The target is a PPOX class F420-dependent enzyme from Halobacteria.

Target sequence: MTPEERAFLERARVAALATVDAEGRPHVVPICFAVLEPAARSARPEPANASGTGNGAPDDGTDGSRLVSAIDEKPKSTADLQRVRNVQANPRVTVLVDRYREDWSRLAWLQGRGRARILESDASGHADAVSALEAKYDQYGHHELGDRPIVSIAIERTVSWGALTDE

Starting binder sequence: MDEEVKALALAIRQMIKIYLGLLVGGFSDEALEKIQEEAKDLLREIYKEAKDKKNVRILVKYLASLFEIDEEFLKEEFN

In silico complex, binder last:
Amino acid sequence: MTPEERAFLERARVAALATVDAEGRPHVVPICFAVLEPAARSARPEPANASGTGNGAPDDGTDGSRLVSAIDEKPKSTADLQRVRNVQANPRVTVLVDRYREDWSRLAWLQGRGRARILESDASGHADAVSALEAKYDQYGHHELGDRPIVSIAIERTVSWGALTDE
Amino acid sequence: MDEEVKALALAIRQMIKIYLGLLVGGFSDEALEKIQEEAKDLLREIYKEAKDKKNVRILVKYLASLFEIDEEFLKEEFN
Repeated sequence: MTPEERAFLERARVAALATVDAEGRPHVVPICFAVLEPAARSARPEPANASGTGNGAPDDGTDGSRLVSAIDEKPKSTADLQRVRNVQANPRVTVLVDRYREDWSRLAWLQGRGRARILESDASGHADAVSALEAKYDQYGHHELGDRPIVSIAIERTVSWGALTDE
Repeated sequence: MDEEVKALALAIRQMIKIYLGLLVGGFSDEALEKIQEEAKDLLREIYKEAKDKKNVRILVKYLASLFEIDEEFLKEEFN
């Protein structure tokens, strides 16, 4: 993911997330999301003695960039439940951030393709995802995310169009 | 801005989620192409309705790119 693509995603507040159920049926919903980068993201000066984490380097050619999104605390909508079921049945996902403006000189979009997994509150990486979401969205600032599952999307490929650096 | 062009652009943008769903679901090329052809028809209509042909090419390129419609179509139709 390029610096321009990351900045575009960081400014954007809503994306479309496309998932597939176990029967091959697609489901597309809007999400709030935050970007996590691999080595330099949220890395705190924590002790190197955590070398036993078991998180090896990515080995599939991904740059380790992730998009993270929270599931509703009480998933009451079919869309929230469907999103979780779909990711667990088929981890392939596509994300689209589409910046439409009536001033057409400012049009742009970014599509990310990758694999998602559900992080429960005790999973490695859940706390980092919560911190990123709380930093981006004021409505999350009261620890509302601590018990919520997180959709974590490893971005494997991006395609974009337009002036991503335009604001 | 031309209100007919805005309405057509909205209609095409609503089709984006169908296309994304087919893409992520690994549907056949034929299914994807069907949506692309419908989008192309609406792009032709946008171009026909637009009063500012030069400016509308930006909108058409953006919409075509969302559906992976290639540059050869754009050159042939919106030269």

All structures and binding outcomes described here are computed predictions, not measurements.

## Variant 1

The M1V change, at the binder's N-terminus, leaves predicted affinity about the same. Met1 rests against the target's Glu102 and Trp104, whereas the shorter valine makes no lasting contact, so these terminal interactions appear to contribute little. The starting design remains the template.

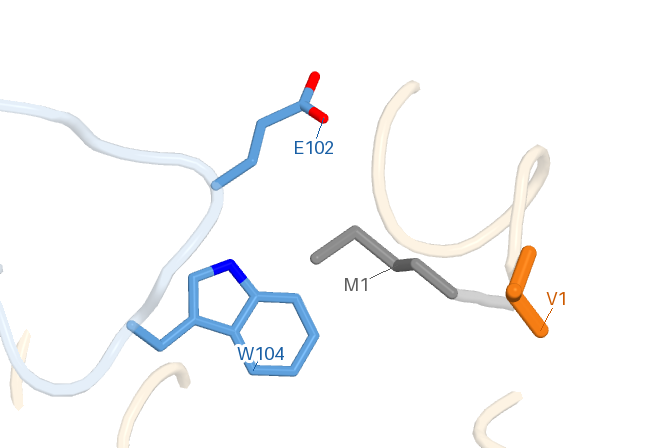
M1V near target Glu102 and Trp104, with the old side chain gray, the new one orange and target residues blue. Only one of the repeated predictions is pictured each time, with dashes for its possible hydrogen bonds; the text follows the consensus of the predictions, so the two can differ.

## Variant 2

G25A, in binder helix 1, is predicted to boost binding. Gly25 only grazes the target's Val20, while alanine sits against both Val20 and Pro26. The added methyl group probably fills a small nonpolar gap and may also steady the helix. The gain comes despite the loss of a salt bridge from binder Glu68 to target Arg113. This variant becomes the template.

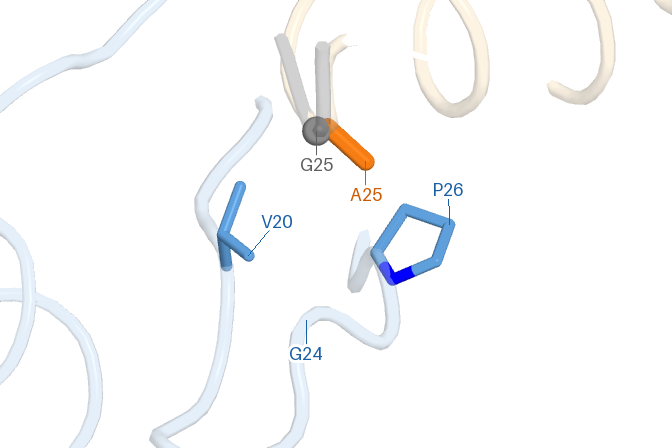
G25A with target Val20, Gly24 and Pro26.

## Variant 3

With Y62F in helix 3, predicted affinity is lower. Tyr62 hydrogen-bonds to the target's Asp98 and lies among Tyr100, Leu107, Trp109 and Trp161. Phenylalanine keeps the last three and adds Ala108, but loses Asp98 and Tyr100. In this template, the missing hydroxyl is the likely cost, and Tyr62 is retained.

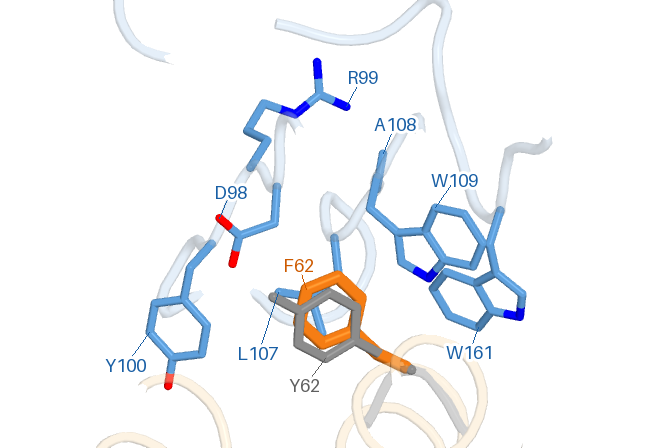
Y62F with target Asp98, Tyr100, Leu107, Trp109 and Trp161.

## Variant 4

Combining L23K in helix 1 with E68Q in a loop makes little difference to predicted binding. Leu23 only brushes target Gln111 and Arg113, and Glu68 now just skims Arg113. Neither replacement holds a contact, which suggests that both positions are peripheral. The template is unchanged.

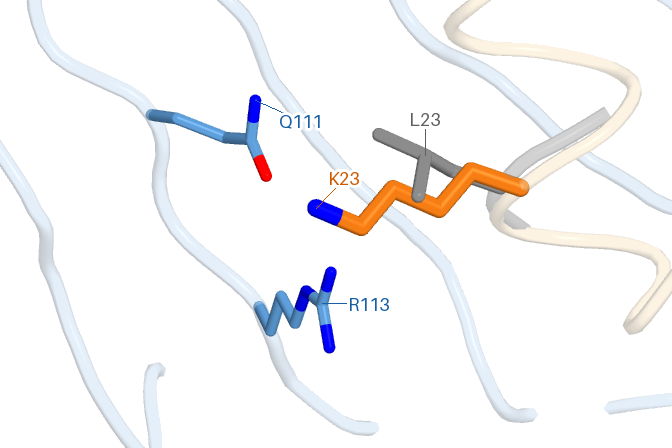
L23K with target Gln111 and Arg113.

## Variant 5

K6D, in helix 1, is predicted to diminish binding. Lys6 forms a salt bridge with the target's Glu102, whereas aspartate makes only glancing contact with Tyr100 and Trp104. Reversing the charge removes the ion pair and may repel Glu102. A new contact between binder Tyr62 and target Ala108 does not compensate, and the template keeps Lys6.

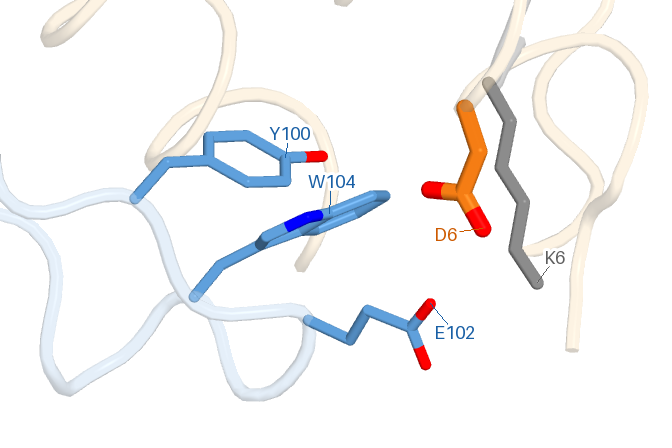
K6D with target Tyr100, Glu102 and Trp104.

## Variant 6

When V24F in helix 1 is combined with K61F and S65Y in helix 3, predicted affinity is far lower. No reliable complex is obtained, so the new contacts are unknown.

In the template, Val24 nestles among target Ala18, Val20, Val93 and Thr94, and Lys61 grazes Trp161. Ser65 hydrogen-bonds to Trp109 and sits against both Trp109 and Trp161. Aromatic rings may be too large for the valine and serine sites, but no single change can be blamed. None is kept.

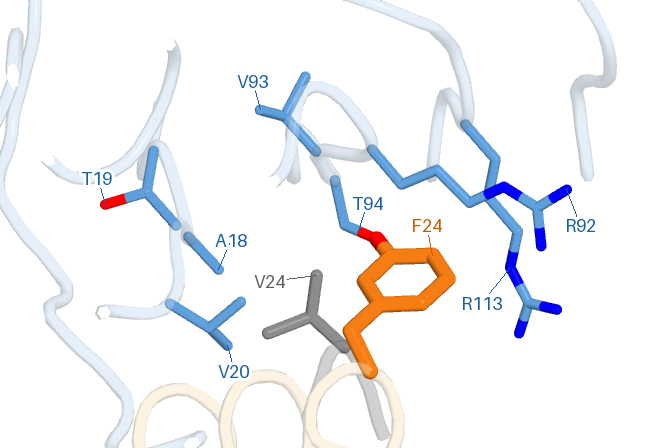
V24F with target Ala18, Val20, Val93 and Thr94.

## Variant 7

L20I in helix 1, together with Y62F and L66M in helix 3, is predicted to boost binding. Ile20 keeps leucine's contact with target Ala18 and trades Thr94 for Leu96. Met66 stays against Trp109 but gives up Leu96. Phe62 again loses Asp98 and Tyr100 and gains Ala108.

Because Y62F alone is unfavorable, the benefit presumably comes from one or both accompanying changes, or from how the three fit together on this largely nonpolar surface. All three enter the template.

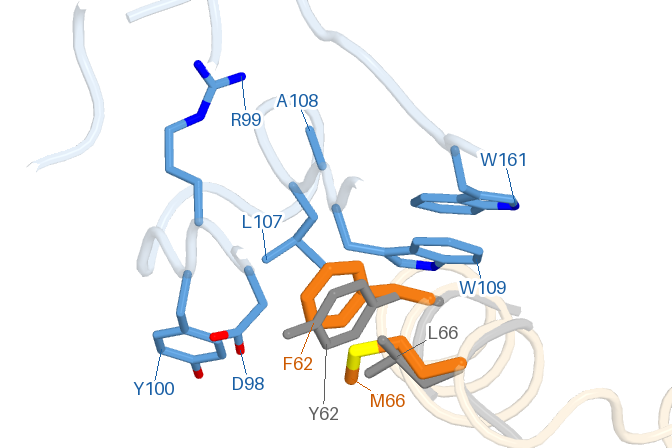
Y62F and L66M with target Asp98, Tyr100, Leu107, Trp109 and Trp161.

## Variant 8

Pairing I20F with the reversion F62Y sharply diminishes predicted binding. Tyr62 recovers its hydrogen bond to target Asp98. Phe20 extends beyond isoleucine's partners, Ala18 and Leu96, to reach Ala16, Thr94, Val95 and Gln111. Meanwhile, binder Ile16 loses target Leu96 and binder Val24 loses target Val20.

The larger ring may wedge helix 1 away from the target's strands. Tyrosine's better showing at position 62 in variant 3 also points toward Phe20, although neither change is isolated here. The template stands.

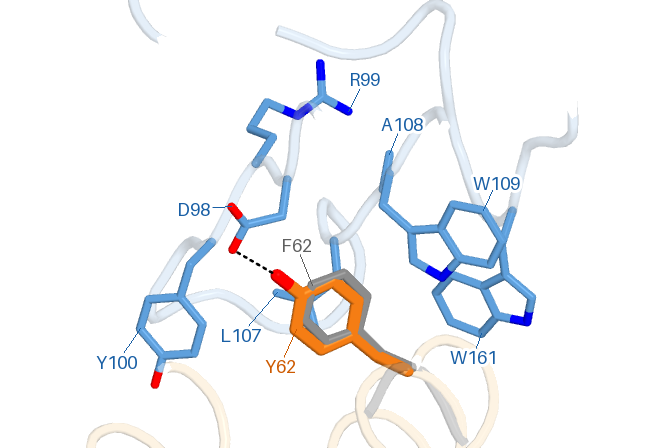
F62Y with target Asp98, Leu107, Ala108, Trp109 and Trp161.

## Variant 9

Predicted affinity is higher with I16A in helix 1 and F27Y in the following loop. Alanine gives up Ile16's contact with target Leu96, while Tyr27 lies against target Pro26 as phenylalanine did. Elsewhere, binder Ala9, Ile20 and Val24 gain target Tyr100, Thr94 and Arg92, respectively, and binder Lys17 loses target Val28.

A smaller residue at position 16 may let the helix settle differently, but its effect cannot be separated from that of Tyr27. This variant becomes the template.

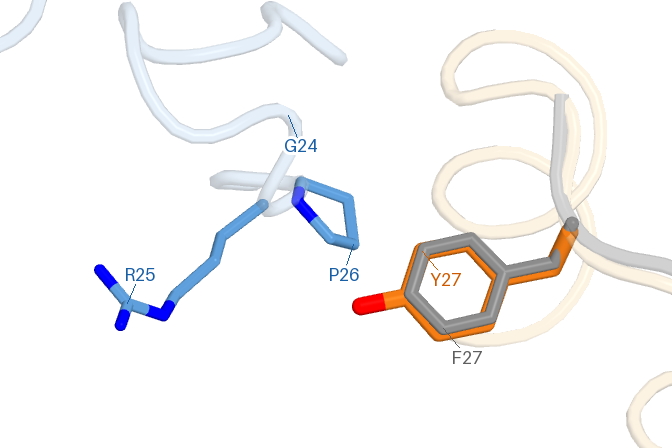
F27Y with target Gly24, Arg25 and Pro26.

## Variant 10

V24L leaves predicted binding essentially unchanged. Leucine keeps valine's contacts with target Ala18, Val20, Arg92 and Val93 and adds Thr19, while binder Ile20 loses target Ala18. The site seems to accept a slightly larger aliphatic group without net benefit, and Val24 stays.

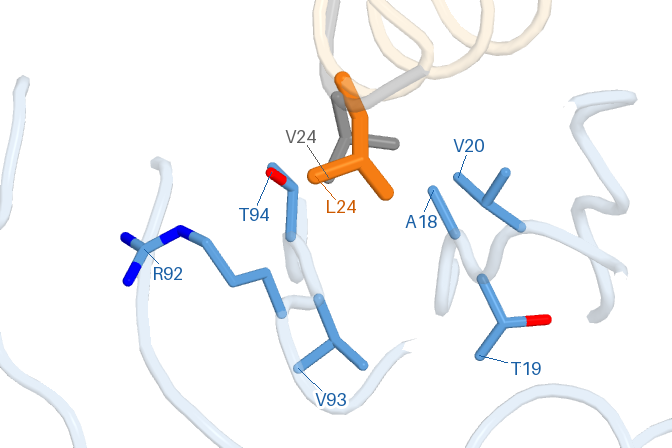
V24L with target Ala18, Thr19, Val20, Arg92 and Val93.

## Variant 11

R13K and L22I in helix 1, with L59E in helix 3, are predicted to diminish binding greatly. The resulting placement is too uncertain to assign contacts.

In the template, Arg13 forms a salt bridge with target Asp98 and lies along Tyr100, Leu22 skims Pro26, and Leu59 rests on Trp104. Lysine keeps the charge but lacks arginine's reach and flat guanidinium group, while glutamate puts a charge against an aromatic surface. Either could be responsible, and all three changes are dropped.

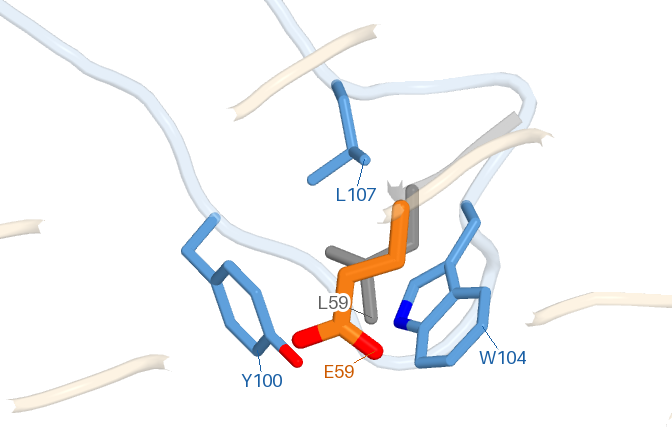
L59E with target Tyr100, Trp104 and Leu107.

## Variant 12

Predicted affinity holds steady with Q14E and V24L in helix 1 and V56A in helix 3. Position 14 has no persistent target contact as either residue. Leu24 again adds target Thr19, and binder Ile20 loses target Thr94. Shortening Val56 to alanine leaves only a marginal contact with target Trp104, suggesting that this position plays a minor part there. The template is retained.

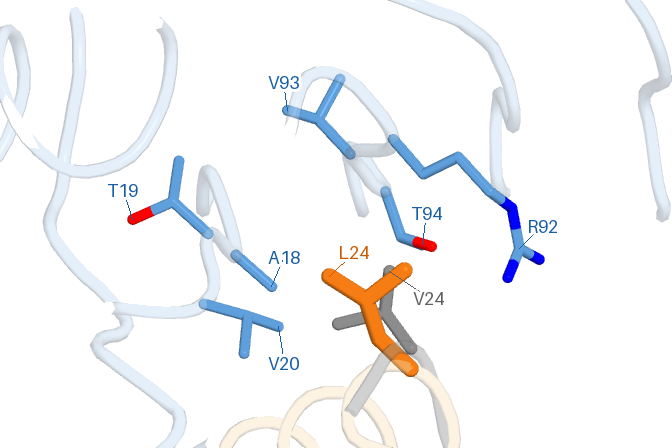
V24L with target Ala18, Thr19, Val20, Arg92 and Val93.

## Variant 13

The combination of V5E, Y27E and F62L gives far lower predicted affinity, with no dependable binding arrangement. In the template, Val5 meets target Trp104, Tyr27 covers Pro26, and Phe62 lies among Leu107, Ala108, Trp109 and Trp161. Charging two of these sites and removing the ring from the third plausibly weakens separate patches at once, though their shares are unknown. The changes are discarded.

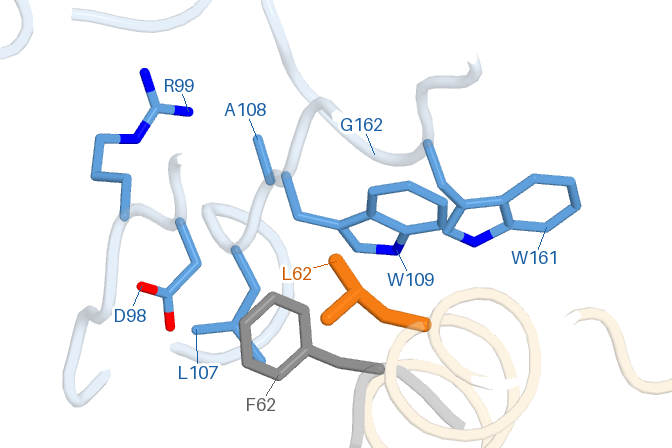
F62L with target Leu107, Ala108, Trp109 and Trp161.

## Variant 14

V24L with the C-terminal change N79G has no appreciable effect on predicted binding. Leu24 once more adds target Thr19 to valine's partners, and neither Asn79 nor glycine engages the target. The result matches V24L alone, and the template stays as it is.

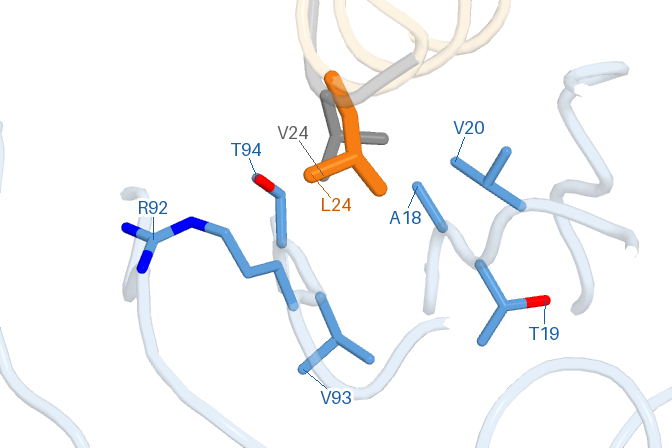
V24L with target Ala18, Thr19, Val20, Arg92 and Val93.

## Variant 15

With L22Q in helix 1 and E49K in helix 2, predicted affinity is similar to the template's. Position 22 only brushes target Pro26 before and after, and position 49 makes no stable contact with either charge. Both appear to lie outside the main interface, and neither change is adopted.

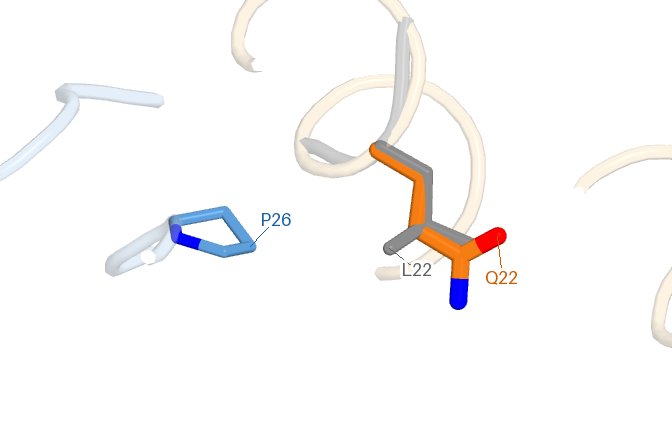
L22Q with target Pro26.

## Variant 16

M1G is predicted to leave binding about level. Glycine loses Met1's contact with target Trp104 at no evident cost, as valine does in variant 1. The template keeps Met1.

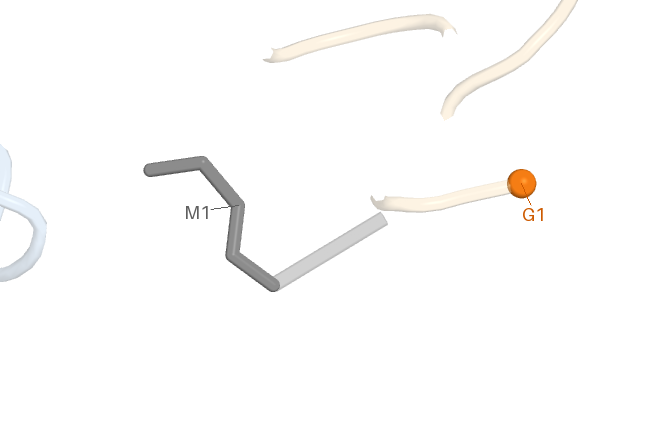
M1G, with the old binder overlaid on the new pose and no target residue close enough to draw.

## Variant 17

V5I in helix 1, with I58L and L59Q in helix 3, is predicted to diminish binding substantially. All three original residues touch target Trp104. Ile5 loses that contact, whereas Leu58 and Gln59 keep it, and Gln59 adds a hydrogen bond to target Tyr100. The new bond apparently cannot offset a poorer nonpolar fit around the tryptophan, although the changes are not tested separately. None is carried forward.

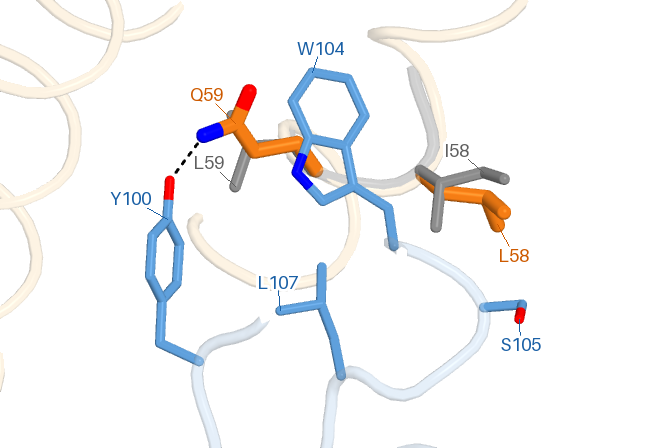
L59Q and I58L with target Tyr100, Trp104, Ser105 and Leu107.

## Final design and target preferences

The best design is variant 9, which carries I16A, L20I, G25A, F27Y, Y62F and L66M. Its modelled interface is confident, and its predicted affinity is far higher than that of the starting design.

Final binder sequence: MDEEVKALALAIRQMAKIYIGLLVAGYSDEALEKIQEEAKDLLREIYKEAKDKKNVRILVKFLASMFEIDEEFLKEEFN

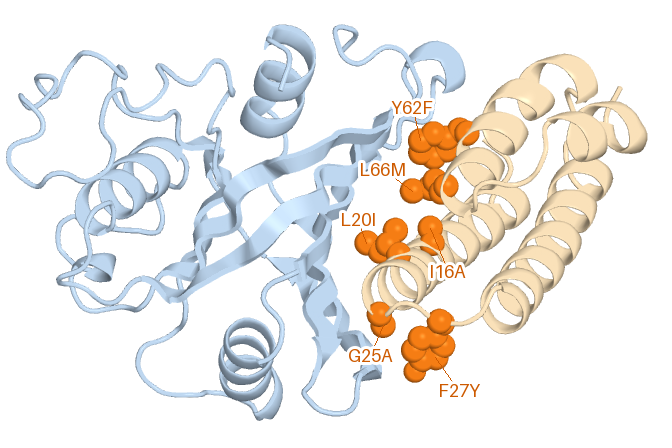
The final complex, with the target pale blue, the binder pale orange and side chains that differ from the start as orange spheres.

The predictions favor compact nonpolar residues where helix 1 crosses the target's strands around Ala18, Val20 and Leu96. These are isoleucine at binder position 20, valine or leucine at 24 and alanine at 25, with an aromatic residue at 27 against target Pro26. The target's acidic residues are best met with positive charge: binder Lys6 for Glu102 and, less directly tested, Arg13 for Asp98.

Around target Trp104, the favored designs keep binder Val5, Ile58 and Leu59. Against target Trp109 and Trp161, they place a small hydrogen-bonding Ser65 and an aromatic ring at 62, which is tyrosine in the early template and phenylalanine alongside Ile20 and Met66. Binder positions 1, 14, 22, 23, 49, 56, 68 and 79 tolerate the changes tried.

The predictions argue against an acidic residue at binder position 6. On evidence from combined changes only, they also disfavor bulky rings at 20, 24 and 65, polar or charged residues at 59, acidic residues at 5 and 27, and loss of the ring at 62.